The starting design was an 87-residue minibinder that laid the face of a β-sheet against a mostly helical patch of its target, a DUF3574 domain-containing protein from Xanthomonadales. All structures and outcomes described here were computed, and none came from an assay.

Target sequence: MSRRALARLSLAGTLAALAGCQVEWARDHPLGCRSDEQALLRDTLYFGRAIPGGGEVDETAWQRFDAEVLAPAFPRGYTTLDARGHWLGDGGAPVSEASRLVVIVHARDAASEVALRTVVAAYRERFHQQAVLRERGAVCAAF

Starting binder sequence: MKRRAVFFFEEEDGKAHVHGIVTNPDSGKNVAIAVVIPKKYKEELRKEIDEAIEKAEKGLAEKVIKAIEEFIKKKGIDAELEYYSLN

A model of the two together, with the target as the first chain:
Amino acid sequence: MSRRALARLSLAGTLAALAGCQVEWARDHPLGCRSDEQALLRDTLYFGRAIPGGGEVDETAWQRFDAEVLAPAFPRGYTTLDARGHWLGDGGAPVSEASRLVVIVHARDAASEVALRTVVAAYRERFHQQAVLRERGAVCAAF
Amino acid sequence: MKRRAVFFFEEEDGKAHVHGIVTNPDSGKNVAIAVVIPKKYKEELRKEIDEAIEKAEKGLAEKVIKAIEEFIKKKGIDAELEYYSLN
């Protein structure tokens, strides 16, 4: 008549096992890429096409910037998308403008950082922009 | 036209942050270049880079790098010239 004594040992063992499993799981399961993936950075550059003082970066000017600046900066590839940006301008007035997005997936290295700085600076100077929004995420990529 | 180079000079806190991208037409090699110098040398270095770009027929990136190296040595500037292959 001692089947109740076995329940106490089972309960204690269960609690210890659960605590140990949670600690071991959290320590031994890093958040990261699968073995067939690379841990890379994705930068997205938001190039507004309105020019302060009037006018736009037209398709001819964009194609020149693309060929002269983007292509040399990212010879391994990049993707462009047509978009429309909505911002608050100076004084808080809403602004809407045509935009071109450039997406670059690259390794975390100094070469990419210099290339990104250079293309942003080129666009700001050529088209008199106050800023270019740069967005970065970490990604797991497969080729 | 022989413009396979884009360079920018950004001033911050008495420094000029010089950075650019150069394409070697011969090899198809693209090179990112960066150096930080005292701002008082900004316009002189811009001139040296522009002259190197204008004169080079081949080995454009190497000639620009050499021109920057020679400039910082000549002026006694304690700077580290960085350059990286992009492809």

The binder's first strand placed F8 over the target's T118, A121, A122 and E125, and paired E10 with the target's R117 in a salt bridge. On the second strand, H19 lay against R117 and T118, while I21 reached toward P72 and A73. The third strand rested N30 on the target's P72, and A32 and A34 on V114. Binder Y84, on the fourth strand, and the tail residues L86 and N87 covered the area around the target's A111 and P75. Each candidate was made from the best design so far, the template, and compared with it.

The first candidate was Y84R, which replaced a binder tyrosine lying across the target's A110, A111 and V114. The models suggested that this made the binder less potent. The arginine reached only A111, although binder R3 picked up a contact with the target's E68. A flexible, charged side chain was probably a poor substitute for a ring on so nonpolar a surface. The starting design remained the template.

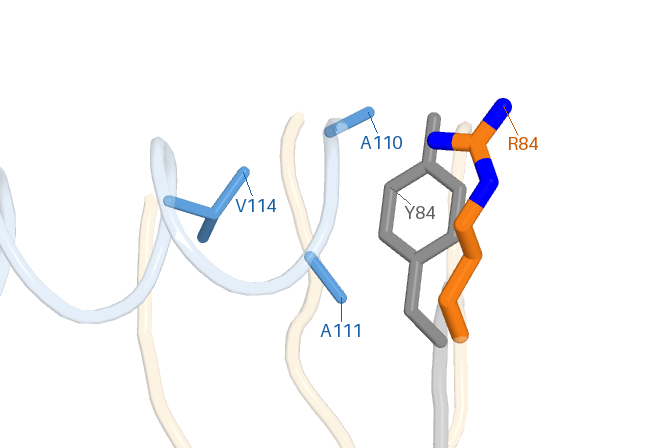
Y84R beside the target's A110, A111 and V114, with the old side chain in gray, the new one in orange and target residues in blue. Dashes in these pictures mark polar contacts in a single prediction; the text goes by what most predictions agree on, which may be fewer bonds.

F8W enlarged the first-strand ring that covered the target's T118, A121, A122 and E125. Predicted binding was impaired, and the change was dropped. Tryptophan kept A121 and E125 but left T118 and A122, and binder H19 lost its hydrogen bond to T118. The indole may have been too bulky to settle against the helix.

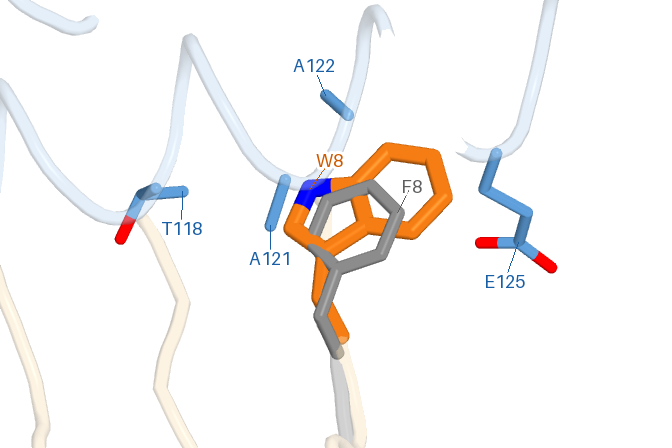
F8W with the target's T118, A121, A122 and E125.

I21H changed the second-strand isoleucine that touched the target's P72, A73, A115 and T118. By prediction it disfavored complex formation, and it was not kept. Histidine held on to all of these except A115. The likely cost lay in putting a polar ring into a largely nonpolar recess, where its nitrogens would have few hydrogen-bonding partners.

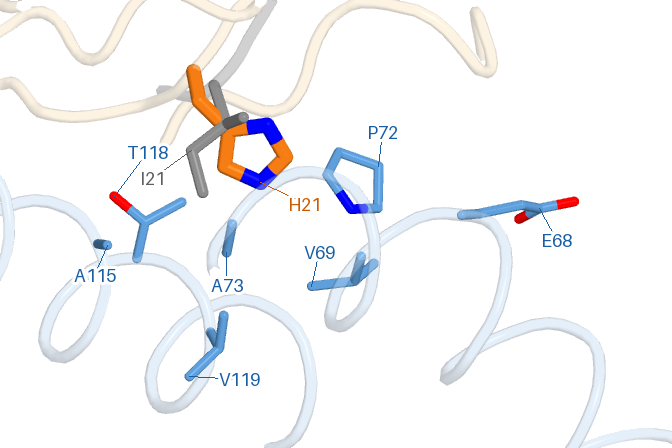
I21H among target residues including P72, A73, A115 and T118.

L86Y altered the tail leucine that sat among the target's A73, P75 and A111. This binder was expected to stick far less tightly, so the template stood. No reliable bound arrangement emerged, leaving no new contacts to read. One plausible explanation was that the long, rigid tyrosine did not fit the space leucine had occupied.

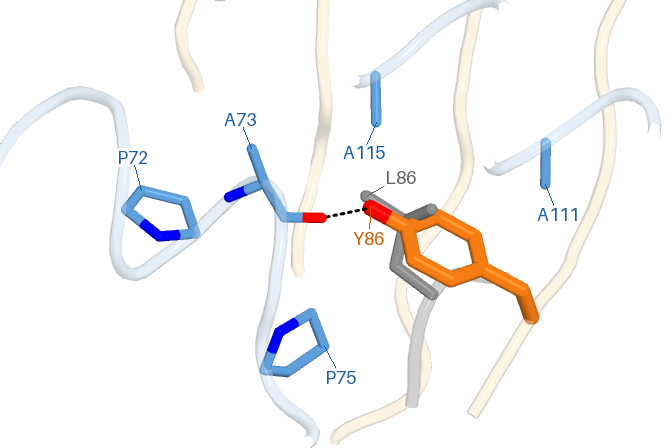
L86Y near the target's P72, A73, P75, A111 and A115.

I21V shortened the binder side chain lying against the target's P72, A73, A115 and T118. The variant was computed to be about as good a binder as the template, which stayed in place. Valine gave up A115, and binder H19 no longer nestled against T118, while binder N30 gained the target's P75. Histidine had also lost A115, so the comparison suggested that aliphatic character mattered more here than that contact.

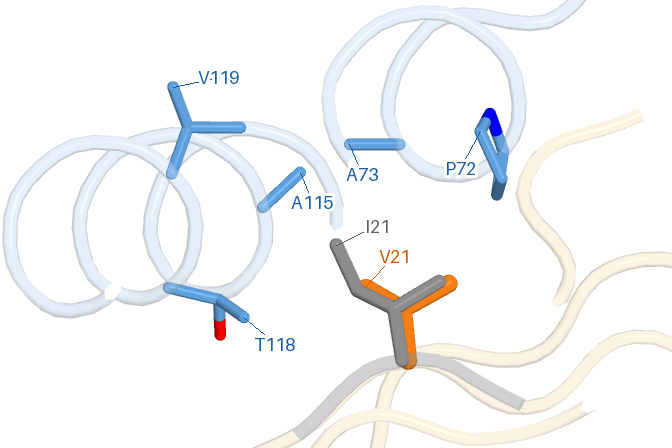
I21V with the target's P72, A73, A115, T118 and V119.

K29E reversed the charge of a third-strand binder residue that had no persistent contact with the target. The prediction was a far more potent binder, and this became the template. The glutamate made no lasting contact either. Elsewhere, binder R3 met the target's E68, H19 formed a hydrogen bond to R117 and L86 reached A115, while N30 lost its hydrogen bond to the backbone of P72. These shifts did not clearly account for so large a gain. Longer-range electrostatics or an effect on the binder's own sheet may have contributed.

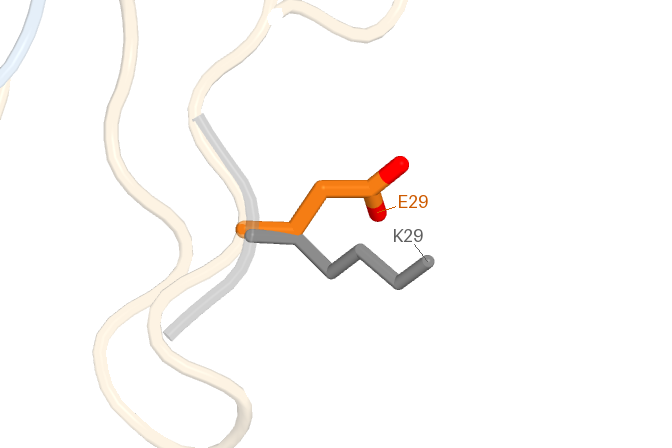
K29E on the binder, with no target residue near enough to show.

On this new template, Y84P replaced the tyrosine that now touched the target's A110 and A111. Modelled binding suffered, and the change was set aside. Proline contacted only A111, and binder L86 came off A115. Besides covering less surface, proline lacks a backbone NH and tends to distort a strand, which could have disturbed the neighboring tail.

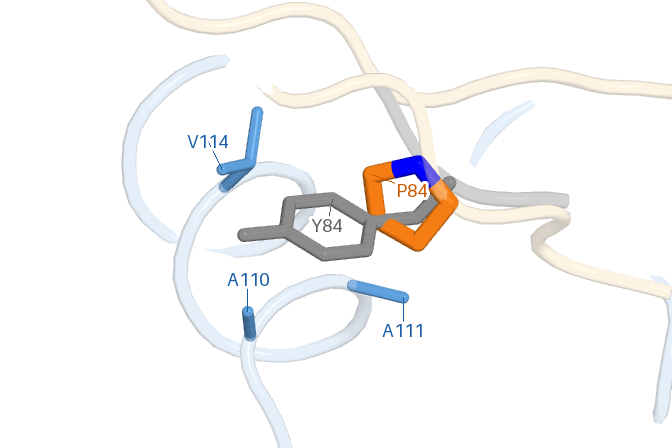
Y84P beside the target's A110, A111 and V114.

L86I swapped in an isomer of the leucine resting on the target's A73, P75, A111 and A115. It was predicted to strongly disfavor complex formation and was discarded. Isoleucine kept A73 and P75 but missed A111 and A115, and binder N87 slipped off P75. Taken with the tyrosine result, this pointed to a site selective for shape, where branching close to the backbone could not reproduce leucine's reach.

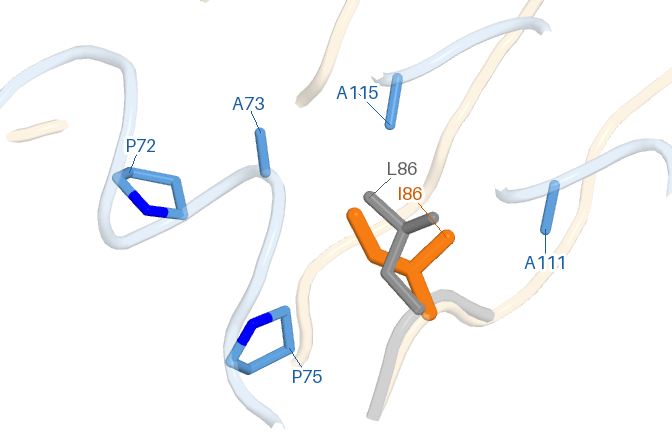
L86I with the target's P72, A73, P75, A111 and A115.

H19V removed a binder histidine that both lay against and hydrogen-bonded to the target's R117 and T118. The modelled binder held the target less tightly, so histidine stayed. Valine still touched both residues, and binder E10 gained a contact with A121, but the histidine's hydrogen bonds were gone. Nonpolar contact alone was apparently insufficient at this polar spot.

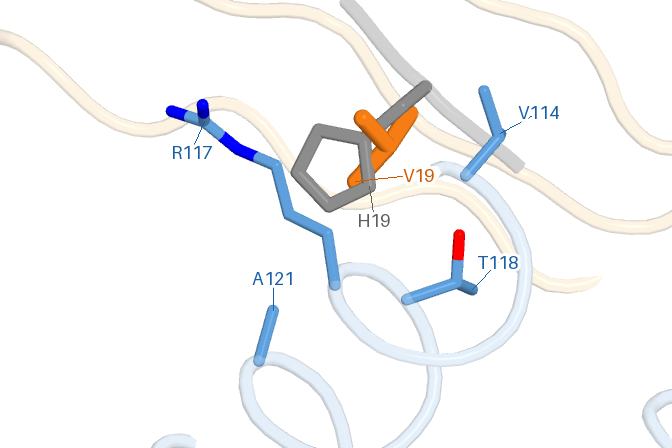
H19V facing the target's V114, R117, T118 and A121.

I33T changed a third-strand binder residue that only grazed the target's V114. The calculations made this a worse binder than the template, and it went no further. Threonine grazed V114 in much the same way, but binder H19 lost its hydrogen bond to R117. Since side chains alternate along a strand, residue 33 probably faced the binder's core, where a polar group might have loosened the sheet's support.

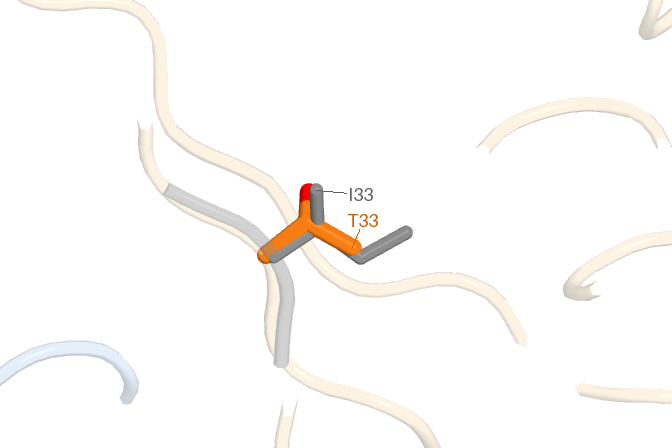
I33T on the binder, with no target residue close enough to be drawn.

H19S put a small hydroxyl side chain in place of the histidine bonded to the target's R117 and T118. Computed potency fell, and the template was unchanged. Serine kept a hydrogen bond to T118 but lost R117 and the close packing, and binder R3 moved away from the target's E68 and R126. Valine had offered packing without hydrogen bonds and serine the reverse, which suggested that this position needed both.

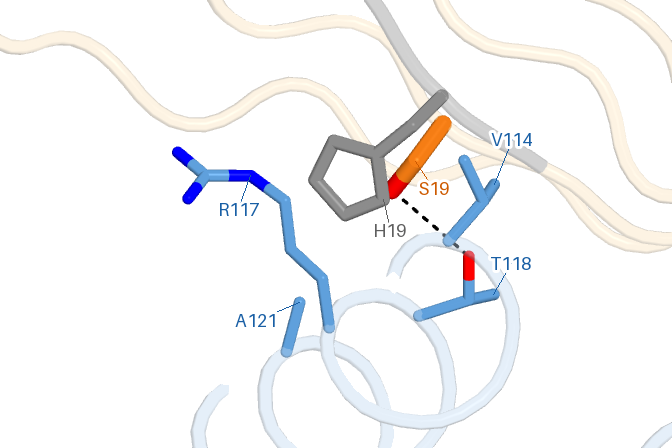
H19S facing the target's V114, R117, T118 and A121.

N30L replaced the binder asparagine resting on the target's P72. Binding was predicted to be severely impaired, and the change was rejected. The complex had no dependable modelled structure, so contacts could not explain the result. Asparagine's hydrogen bond to P72 was already absent from the template, so the loss of that bond was an unlikely cause.

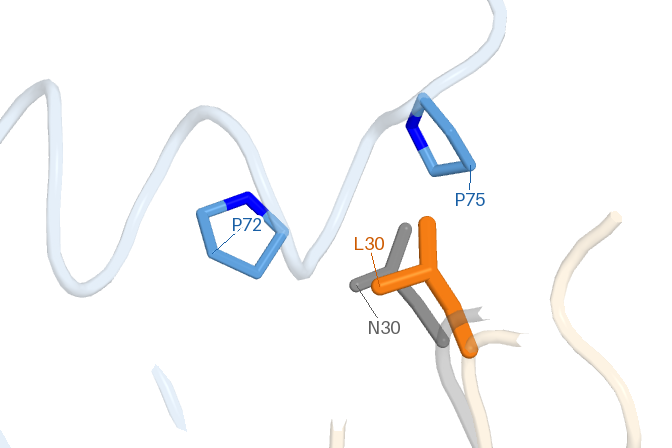
N30L near the target's P72 and P75.

Y84R was then tried on the K29E template, again replacing the ring over the target's A110 and A111. In the models it strongly disfavored complex formation and was not carried forward. Arginine once more touched only A111. Binder V6 gained T118 and A32 gained A111, but R3 left E68, A34 left V114 and H19 lost its hydrogen bond to R117. The sheet seemed to have shifted, consistent with tyrosine helping to seat it.

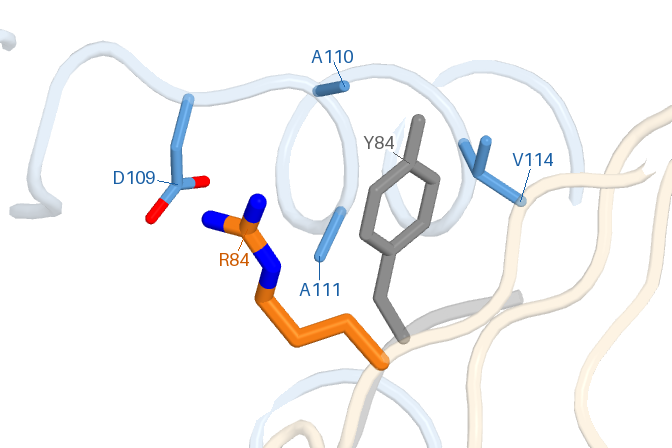
Y84R with the target's D109, A110, A111 and V114.

N87Q lengthened the binder's C-terminal residue, which lay on the target's P75. The predicted grip was far looser, and asparagine was retained. Glutamine merely brushed P75 and R76, although binder N30 recovered its hydrogen bond to the backbone of P72. The extra methylene may have carried the amide beyond a snug fit.

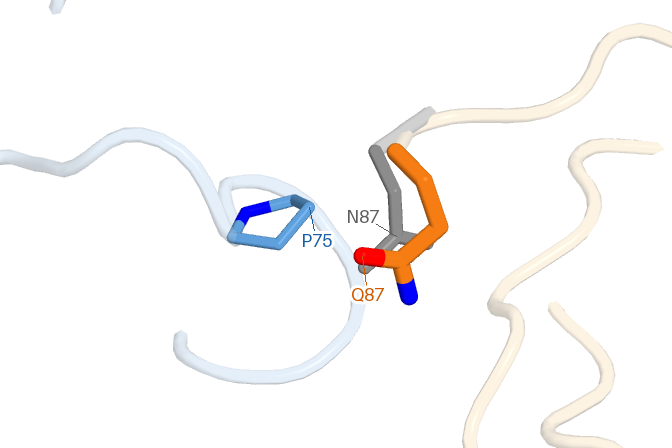
N87Q beside the target's P75.

S85V changed a fourth-strand binder serine that made only glancing contact with the target's A111. This was computed to be a far worse binder, so the template held. Valine had no consistent target contact, binder L86 lost A115, and H19 lost its hydrogen bond to R117. The effect was presumably indirect, perhaps because a β-branched residue altered how the strand led into the tail.

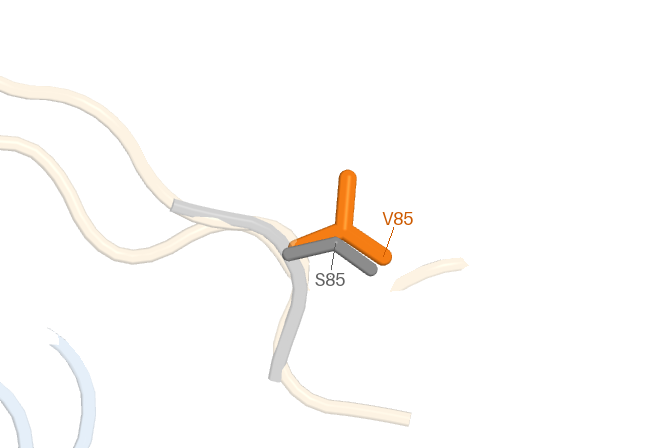
S85V on the binder, with no target residue within drawing range.

F8I exchanged the ring over the target's T118, A121, A122 and E125 for a smaller aliphatic side chain. Predicted potency rose, and the change joined K29E in the template. Isoleucine touched just A121 and A122, and binder L86 lost A115, so added contact could not explain the gain. Given that tryptophan had done worse than phenylalanine, a compact, strand-favoring residue may simply have sat more comfortably against these alanines.

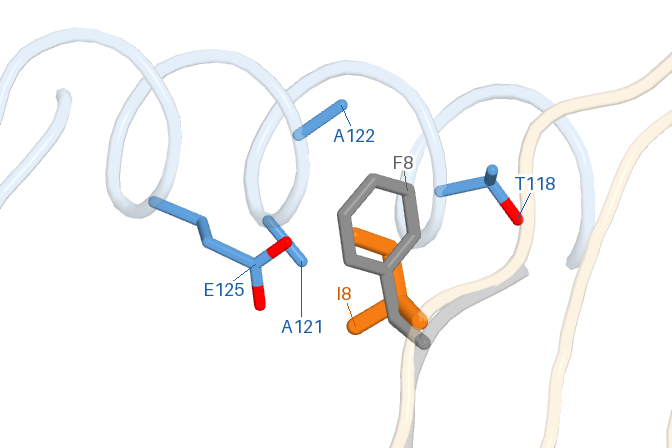
F8I with the target's T118, A121, A122 and E125.

The best design overall was K29E/F8I, predicted to bind far better than the start and modelled with a confident interface. Its polar contacts included a salt bridge from binder R3 to the target's E68, despite the like-charged R64 nearby, a hydrogen bond from binder H17 to R117, and a backbone hydrogen bond between binder N87 and the target's R76.

Final binder sequence: MKRRAVFIFEEEDGKAHVHGIVTNPDSGENVAIAVVIPKKYKEELRKEIDEAIEKAEKGLAEKVIKAIEEFIKKKGIDAELEYYSLN

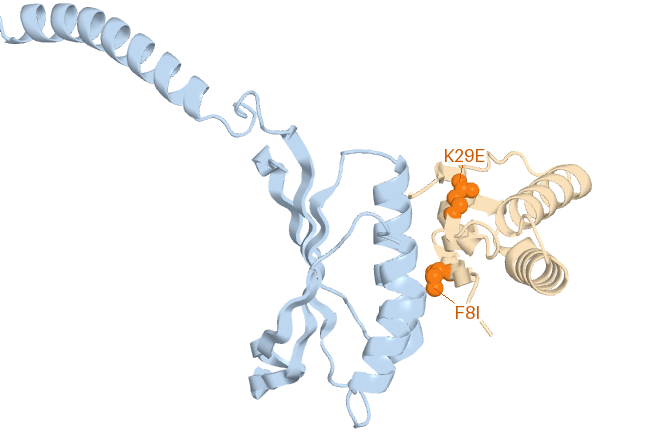
The final complex, with the target in pale blue, the binder in pale orange and the side chains changed from the start as orange spheres.

For this target, the predictions favored closely fitted nonpolar side chains over its alanine-rich surface: isoleucine at binder position 8, isoleucine or valine at 21, tyrosine at 84 and leucine at 86. Around the target's R117 and T118 they favored histidine at 19, able both to pack and to hydrogen-bond, alongside the untested E10 and H17. Asparagines at 30 and 87 suited the target's P72 and P75, and with little or no direct contact, E29, I33 and S85 were preferred to the alternatives tried. The models argued against larger rings at 8 or 86, β-branching at 85 or 86, a polar ring at 21, arginine or proline at 84, leucine at 30 and a longer amide at 87.